# Fitting a nanobody to the helical face of YfcL

A helical surface that mixes small apolar residues and exposed tyrosines with charged side chains poses two problems at once: a binder has to cover the greasy patches without stranding the polar groups beside them. This run explored such a site on YfcL, a protein from Alteromonadaceae, with a nanobody. All structures and binding effects here were computed, not measured, and may be mistaken.

Target sequence: MCESVNSDVAKQKFDDFVDATQAYLDGVVVYGNDQELFIASYLTGHFSLVGSNALGLDDYSLAALNRYMLESLEKAYANNEVQGQDQVQVSALWQRLFVEADVLA

Starting nanobody: QVQLVESGGGLVQAGGSLRLSCGASGTIHHIFSMGWYRQASGKQRELVASIFPGGVTRYADSVKGRFTISRDNAKNTVYLQMNSLKPEDTAVYYCKALVIGALDEDDYWGQGTQVTVSS

The two are predicted to dock like this:
Amino acid sequence: MCESVNSDVAKQKFDDFVDATQAYLDGVVVYGNDQELFIASYLTGHFSLVGSNALGLDDYSLAALNRYMLESLEKAYANNEVQGQDQVQVSALWQRLFVEADVLA
Amino acid sequence: QVQLVESGGGLVQAGGSLRLSCGASGTIHHIFSMGWYRQASGKQRELVASIFPGGVTRYADSVKGRFTISRDNAKNTVYLQMNSLKPEDTAVYYCKALVIGALDEDDYWGQGTQVTVSS
Repeated sequence: MCESVNSDVAKQKFDDFVDATQAYLDGVVVYGNDQELFIASYLTGHFSLVGSNALGLDDYSLAALNRYMLESLEKAYANNEVQGQDQVQVSALWQRLFVEADVLA
Repeated sequence: QVQLVESGGGLVQAGGSLRLSCGASGTIHHIFSMGWYRQASGKQRELVASIFPGGVTRYADSVKGRFTISRDNAKNTVYLQMNSLKPEDTAVYYCKALVIGALDEDDYWGQGTQVTVSS
């Protein structure tokens, strides 16, 4: 069934991106300096929450993943959980990682 | 800065095998992915295989089932095992590393190694 096969492929690509991103962020914890560790750890918290909620998504769309991540970060920024320069670095790291989603798709 | 050195290319008969190696040095802990590209004479460079954090891999359709990319983290080396080689696999093979967080460069390339498959 074409829709079932396409759904399995989309889920595998989604899972591959999540796995690669999580593995990369875990590596930053081991090898990064204090600032890199903080930024990566902060992003990991949001990414893990989004990943935990992926089962509730209507589809395994990387575009939806990005939208949810941006919403999660924007709410945290509005609550002043991190300062302005740290906000820029968190958002830049996410954008760089999300660009790789197209490569994995 | 990351430096990449390829080795293992050469001349081989169709149906044969080769293993390419790509050693990485420098600021290697920020490497996100590594991969192999190839460029046949007169053609555009094309992706052959990539390996991502956690061991996620991708292959061009033309090499699936014949080529295997792998990584030895202790040696900071990525390998391309090429089996069942065909004349159309003849090309210069380039190693690429994608670094996230690098100052001015996101991609690093090796100088290439020639693979020639004779019929």

Residues are numbered sequentially along each chain, not by an antibody scheme. In the starting model, CDR1 reached the target's Y24, Y31, E36, L97 and E100. CDR2 lay across the helix running from D16 to Y24 and touched V103 and L104 near the target's C-terminus, while CDR3 met Y24, R96, L97 and E100. Each variant was built on the incumbent, the best design up to that point, and compared with it. All substitutions were in the nanobody.

## 1. P53G and V56F

In CDR2, P53 rested on the target's A20, A23 and Y24, and V56 on its D16. The variant scored far below the starting design and had no reliable pose. Glycine may have loosened the loop and given up packing, or phenylalanine may have been too bulky beside the aspartate.

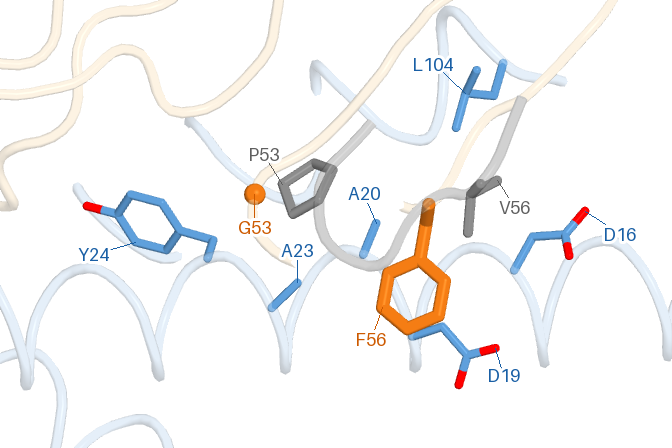
P53G and V56F near target D16, A20, A23 and Y24, with old side chains gray, new ones orange and target residues blue. These views use one predicted model apiece and draw its polar contacts as dashes; the text goes by what most predictions agree on, which may be fewer bonds.

## 2. F32S and D106N

F32 of CDR1 lay against the target's Y24, L97 and E100, whereas D106 of CDR3 had no persistent partner. Together the substitutions were predicted to be strongly deleterious, and no convincing complex emerged. F32S was the likelier cause, since a small hydroxyl side chain cannot replace a ring's cover over tyrosine and leucine.

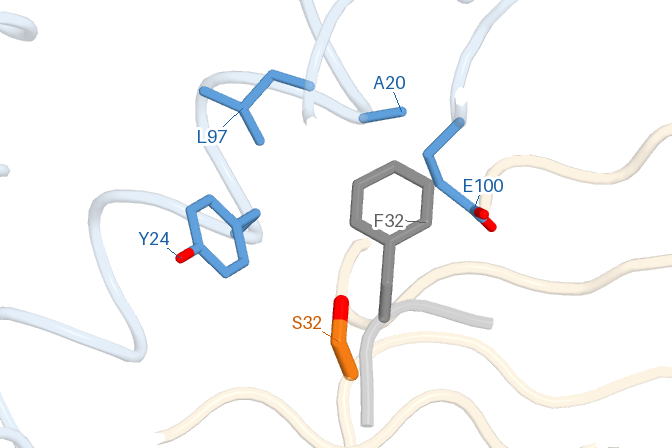
F32S beside target A20, Y24, L97 and E100.

## 3. F32Y and R58W

F32, on that same patch, gained a hydroxyl. CDR2's R58 had packed against the target's D16 and L104, forming a salt bridge to the first and a hydrogen bond to the backbone of the second. The variant underperformed badly in silico, with its placement uncertain. Tryptophan could not supply the salt bridge, and the tyrosine hydroxyl may have lacked room.

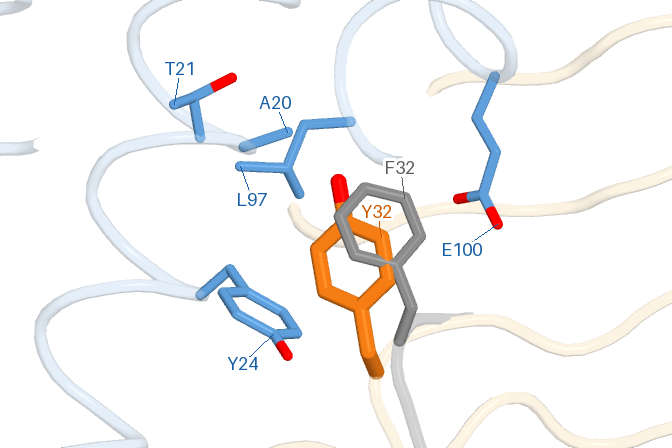
F32Y among target A20, T21, Y24, L97 and E100.

## 4. F52A and D106Q

F52 in CDR2 covered the target's V103 and L104, while D106 made no lasting contact. The modelled interface deteriorated sharply, leaving no trustworthy pose. Trimming a ring to a methyl group probably uncovered the two aliphatic residues, although D106Q could have contributed.

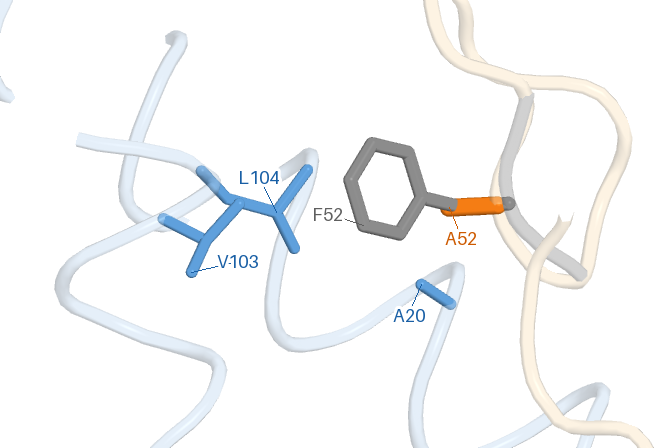
F52A near target A20, V103 and L104, with the variant overlaid on the earlier pose.

## 5. V56F and R58F

Both CDR2 residues touched the target's D16, and R58 also held its L104. This variant fell far below the incumbent and could not be placed with confidence. Two phenyl rings offered little to a carboxylate that had previously had a cationic partner, which plausibly explained the loss.

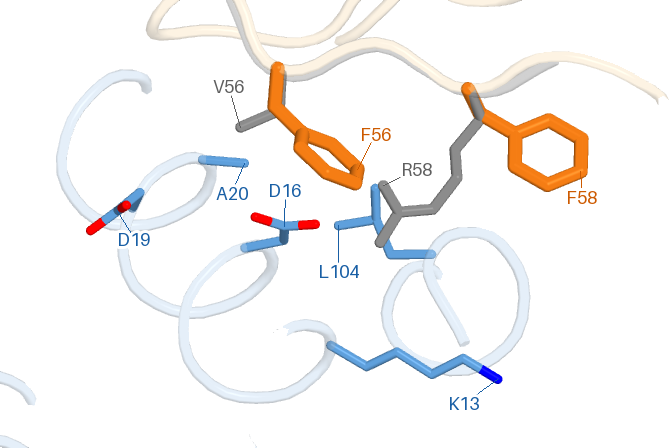
V56F and R58F near target K13, D16, A20 and L104, with the variant overlaid on the earlier pose.

## 6. A102L and E105R

Neither A102 nor E105, both in CDR3, engaged the target consistently. The variant outperformed the starting design by a wide margin in silico and became the incumbent.

L102 now nestled against the target's Q35, E36, I39 and Q89, and the backbones of L102 and its neighbour L103 hydrogen-bonded to target R96. R105 formed a salt bridge with target E100. The leucine seemed to fill a space that alanine could not reach, while the charge reversal put a cation near an acid. The comparison did not apportion the gain between them.

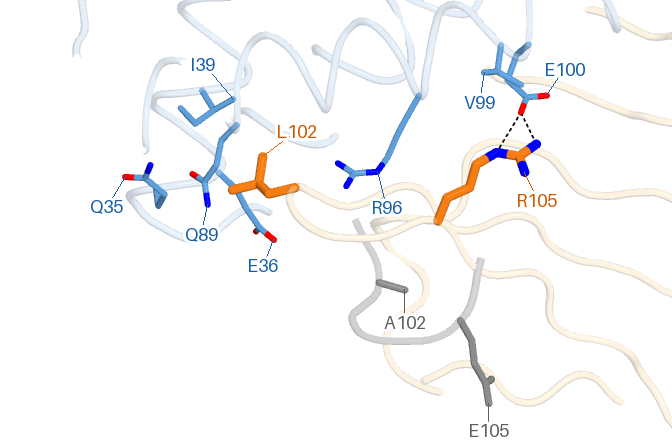
A102L and E105R with target Q35, E36, I39, Q89, R96 and E100, the old binder overlaid on the new pose.

## 7. F32I and L103A

F32 sat on the target's Y24, L97 and E100, and L103 bonded to target R96 through its main chain. The prediction was strongly deleterious, with no dependable binding mode. Alanine could in principle keep a main-chain bond, so suspicion fell on F32I: isoleucine is hydrophobic, but branched and shorter than the flat ring.

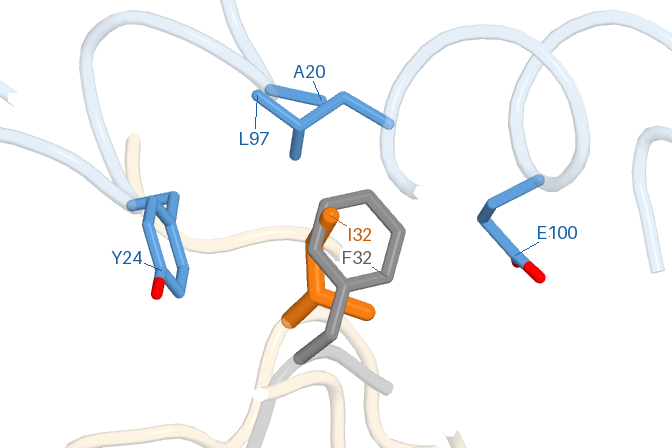
F32I beside target A20, Y24, L97 and E100.

## 8. F32S and R58M

These substitutions replaced the CDR1 ring on the target's Y24 and L97 and the CDR2 arginine linking its D16 and L104. The variant scored far below the incumbent, and its pose was unresolved. Methionine preserves much of arginine's reach but none of its charge, and serine offers little apolar surface, so either change might have sufficed.

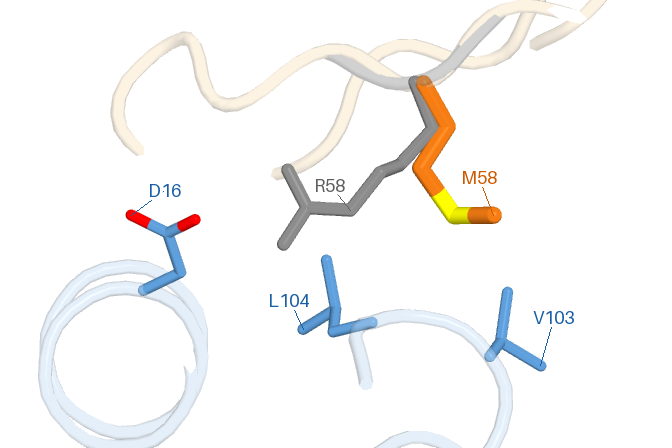
R58M near target D16, V103 and L104, with the variant overlaid on the earlier pose.

## 9. L102Y and L103D

L102 contacted the target's Q35, E36, I39 and Q89, and both CDR3 leucines made backbone bonds to its R96. The modelled interface deteriorated.

Y102 retained only E36 and Q89 and lost its bond to R96, though D103 kept its own. In CDR1, H30 stopped packing against target E36. The rigid, polar-tipped ring apparently fitted less well than leucine, but the added negative charge may also have mattered.

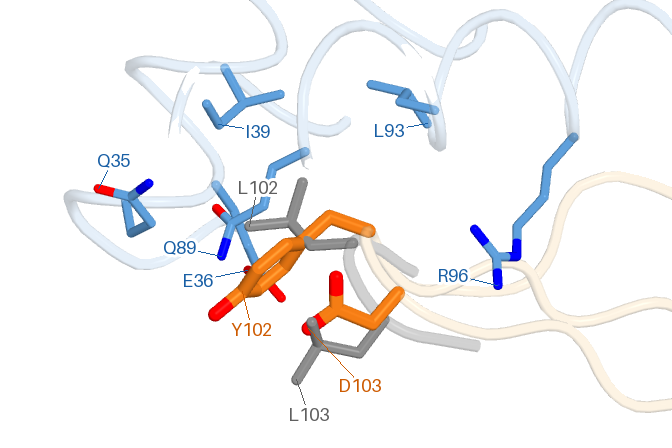
L102Y and L103D with target Q35, E36, I39, Q89 and R96.

## 10. G101R and D104Q

In CDR3, the backbone of G101 hydrogen-bonded to target R96, which D104 only grazed. The pair underperformed severely in silico and yielded no credible pose. Glycine may have permitted a close approach or a loop shape that arginine could not, and a new cation beside R96 could have been repelled.

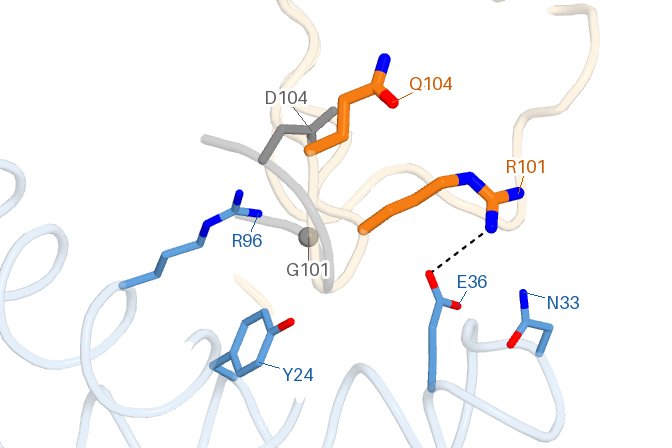
G101R and D104Q near target Y24, N33, E36 and R96.

## 11. L102W and L103K

This variant again replaced the two leucines, one seated among the target's Q35, E36, I39 and Q89 and both bonded through the backbone to its R96. It scored below the incumbent.

W102 kept E36, I39 and the R96 bond but lost Q35 and Q89. K103 merely brushed R96, and the nanobody's I100 no longer packed on target Y24. An oversized indole, or a lysine close to the arginine, may have displaced the loop.

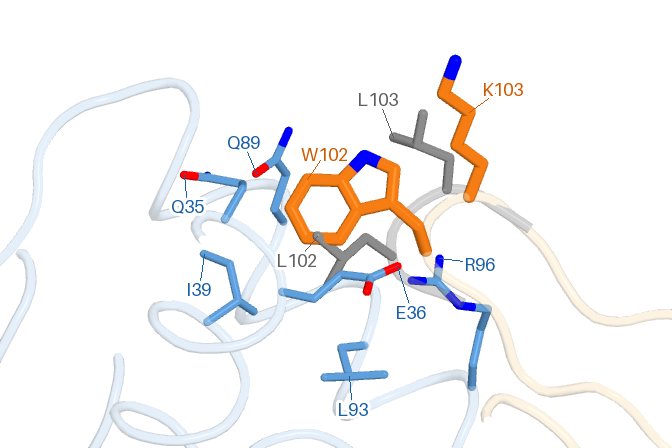
L102W and L103K with target Q35, E36, I39, Q89 and R96.

## 12. P53S and D104S

P53 still lay on the target's A20, A23 and Y24, and D104 had only marginal contact with its R96. The two serines were predicted to be beneficial and were carried forward.

S53 kept A23 and Y24, while the nanobody's F32 picked up A20. S104 remained as peripheral as the aspartate had been. Removing the proline may have let CDR1 and CDR2 settle differently, but the contacts changed too little to explain the gain clearly.

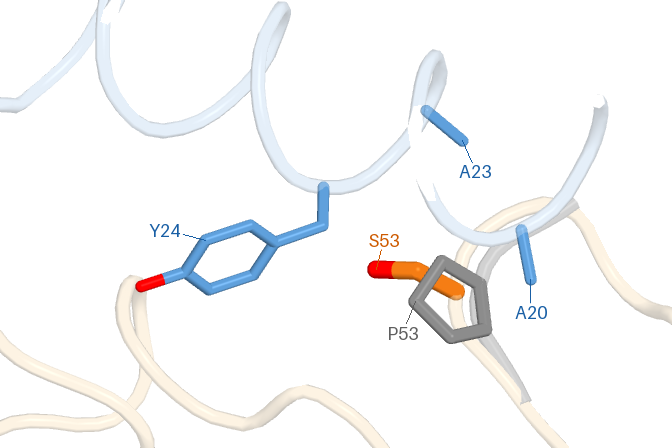
P53S beside target A20, A23 and Y24.

## 13. H29Y and H30N

In CDR1, H29 leaned on the target's Y31, and H30 both packed against and hydrogen-bonded to its E36. The modelled interface improved, making this variant the incumbent.

Y29 spread over the target's Y31, G32 and E36 and took over the hydrogen bond to E36. N30 only skimmed target Y24 and V28, and in CDR2, S53 gained a hydrogen bond to the backbone of Y24. The longer tyrosine appeared to do the work of both histidines, although the smaller residue at 30 may have helped make room.

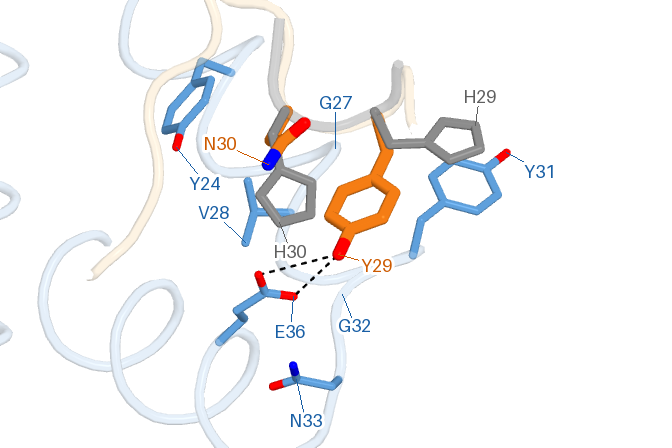
H29Y and H30N with target Y24, V28, Y31, G32 and E36.

## 14. S53D and I100L

S53 touched the target's A23 and Y24 and bonded to the Y24 backbone. I100 in CDR3 packed among its Y24, R96 and L97, with a main-chain bond to Y24. The variant dropped far below the incumbent and lacked a well-defined pose. A carboxylate is costly to bury against a helix and cannot normally donate a hydrogen bond, while leucine's different branching may have disturbed a close fit.

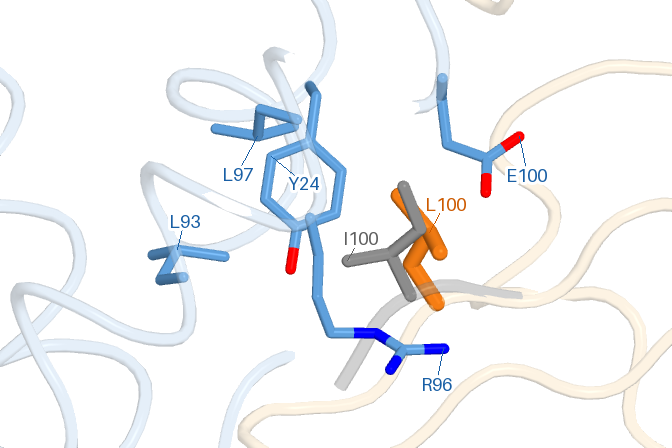
I100L among target Y24, L93, R96, L97 and E100.

## 15. F52L and S104H

F52 capped the target's V103 and L104, and the nanobody's S104 scarcely reached target R96. These substitutions were predicted to be strongly deleterious.

L52 contacted A20 and L104 but left V103. The nanobody's R58 lost its salt bridge to D16 and switched its hydrogen bond from the backbone of L104 to that of V103, and S53 lost its bond to Y24. H104 stayed marginal. With the changes concentrated in CDR2, the F52 ring seemed to have been positioning its neighbours as well as covering apolar surface.

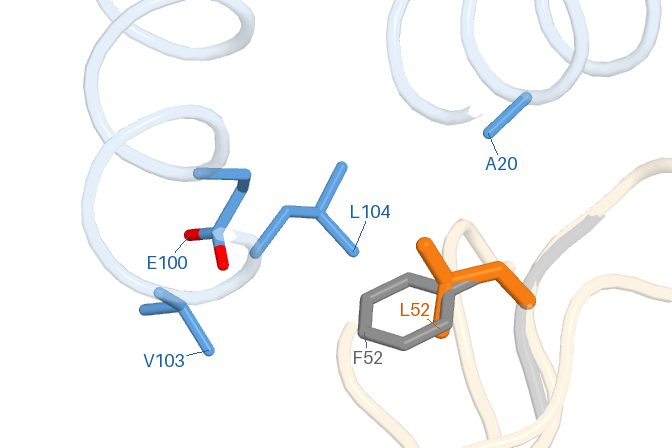
F52L near target A20, E100, V103 and L104.

## 16. L103I and R105V

L103 made a backbone bond to target R96, while R105 packed against R96 and paired with target E100. The outcome was essentially neutral in silico, and the incumbent was retained.

I103 preserved the bond, and V105 still touched R96 without the salt bridge. That ion pair therefore looked dispensable. By inference, the gain in variant 6 may have owed more to L102, or to removing the acidic E105, than to the arginine itself.

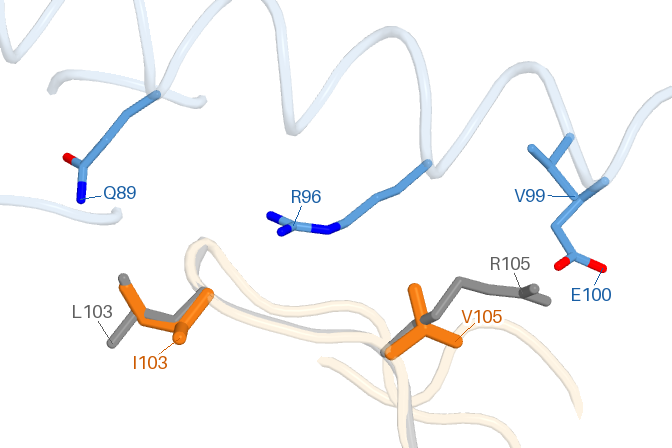
L103I and R105V with target Q89, R96, V99 and E100.

## 17. Y29F and N30H

Y29 lay over the target's Y31, G32 and E36 and hydrogen-bonded to E36, whereas N30 made only glancing contact with its Y24 and V28. The variant underperformed heavily in silico, with no secure placement. Phenylalanine lacks the hydroxyl that presumably served E36. Histidine at 30 had been accommodated earlier, but it might have been crowded beside a larger ring at 29.

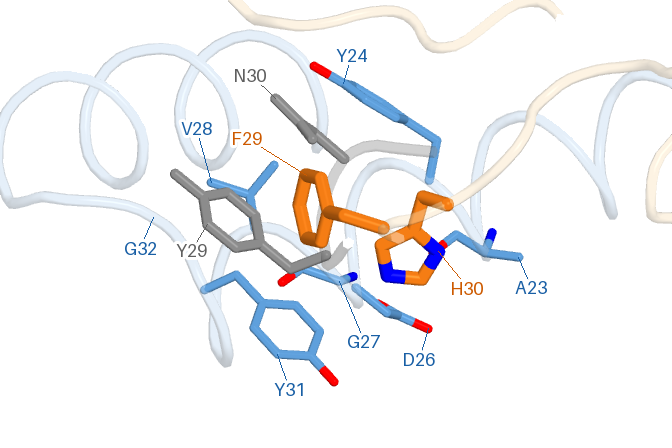
Y29F and N30H near target Y24, G27, V28, Y31 and G32.

## 18. R58L and L102F

R58 tied CDR2 to the target's D16 and L104, and L102 seated CDR3 against its Q35, E36, I39 and Q89 while bonding to R96. The modelled interface deteriorated so much that no pose could be trusted. Leucine abolished the charge at 58 and another aromatic went into 102, both echoing earlier losses, so neither could be singled out.

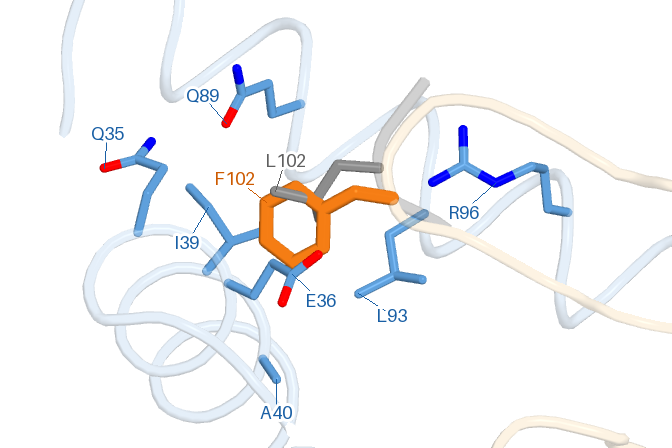
L102F among target Q35, E36, I39, Q89 and R96.

## What the target favored

The best design was variant 13, which carried H29Y, H30N, P53S, A102L, D104S and E105R. It scored far above the starting nanobody, and its interface was predicted with confidence.

Final nanobody: QVQLVESGGGLVQAGGSLRLSCGASGTIYNIFSMGWYRQASGKQRELVASIFSGGVTRYADSVKGRFTISRDNAKNTVYLQMNSLKPEDTAVYYCKALVIGLLSRDDYWGQGTQVTVSS

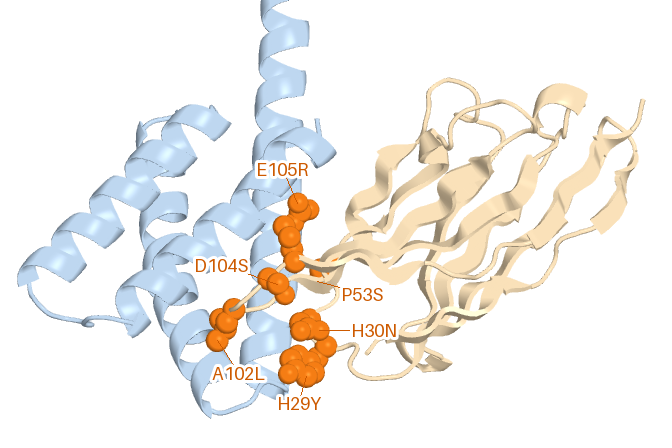
The final complex, with the target pale blue, the nanobody pale orange and the side chains that differ from the start as orange spheres.

Because substitutions came in pairs, preferences at single positions remained inferences. The predictions favored two phenylalanines in the binder: F32 on the target's A20, Y24, L97 and E100, and F52 on its V103 and L104. They also favored an arginine at 58, linking target D16 to the backbone of L104. Every variant that altered one of these three scored far lower, even with a conservative replacement.

Around that core, the models preferred a hydrogen-bonding aromatic at binder position 29, reaching target Y31 and E36, and a small neutral hydroxyl at 53, against A23 and Y24. In CDR3 they favored keeping I100 on target Y24, R96 and L97, keeping glycine at 101, and placing a medium-sized aliphatic side chain, leucine, at 102 beside target I39. The backbone of binder residues 101 to 103 held target R96, while 103 and 105 together tolerated branched aliphatic replacements.

The predictions argued against aromatic bulk at 56 or 102, charge at 53, 101 or 103, and any change that left target D16 without its cationic partner.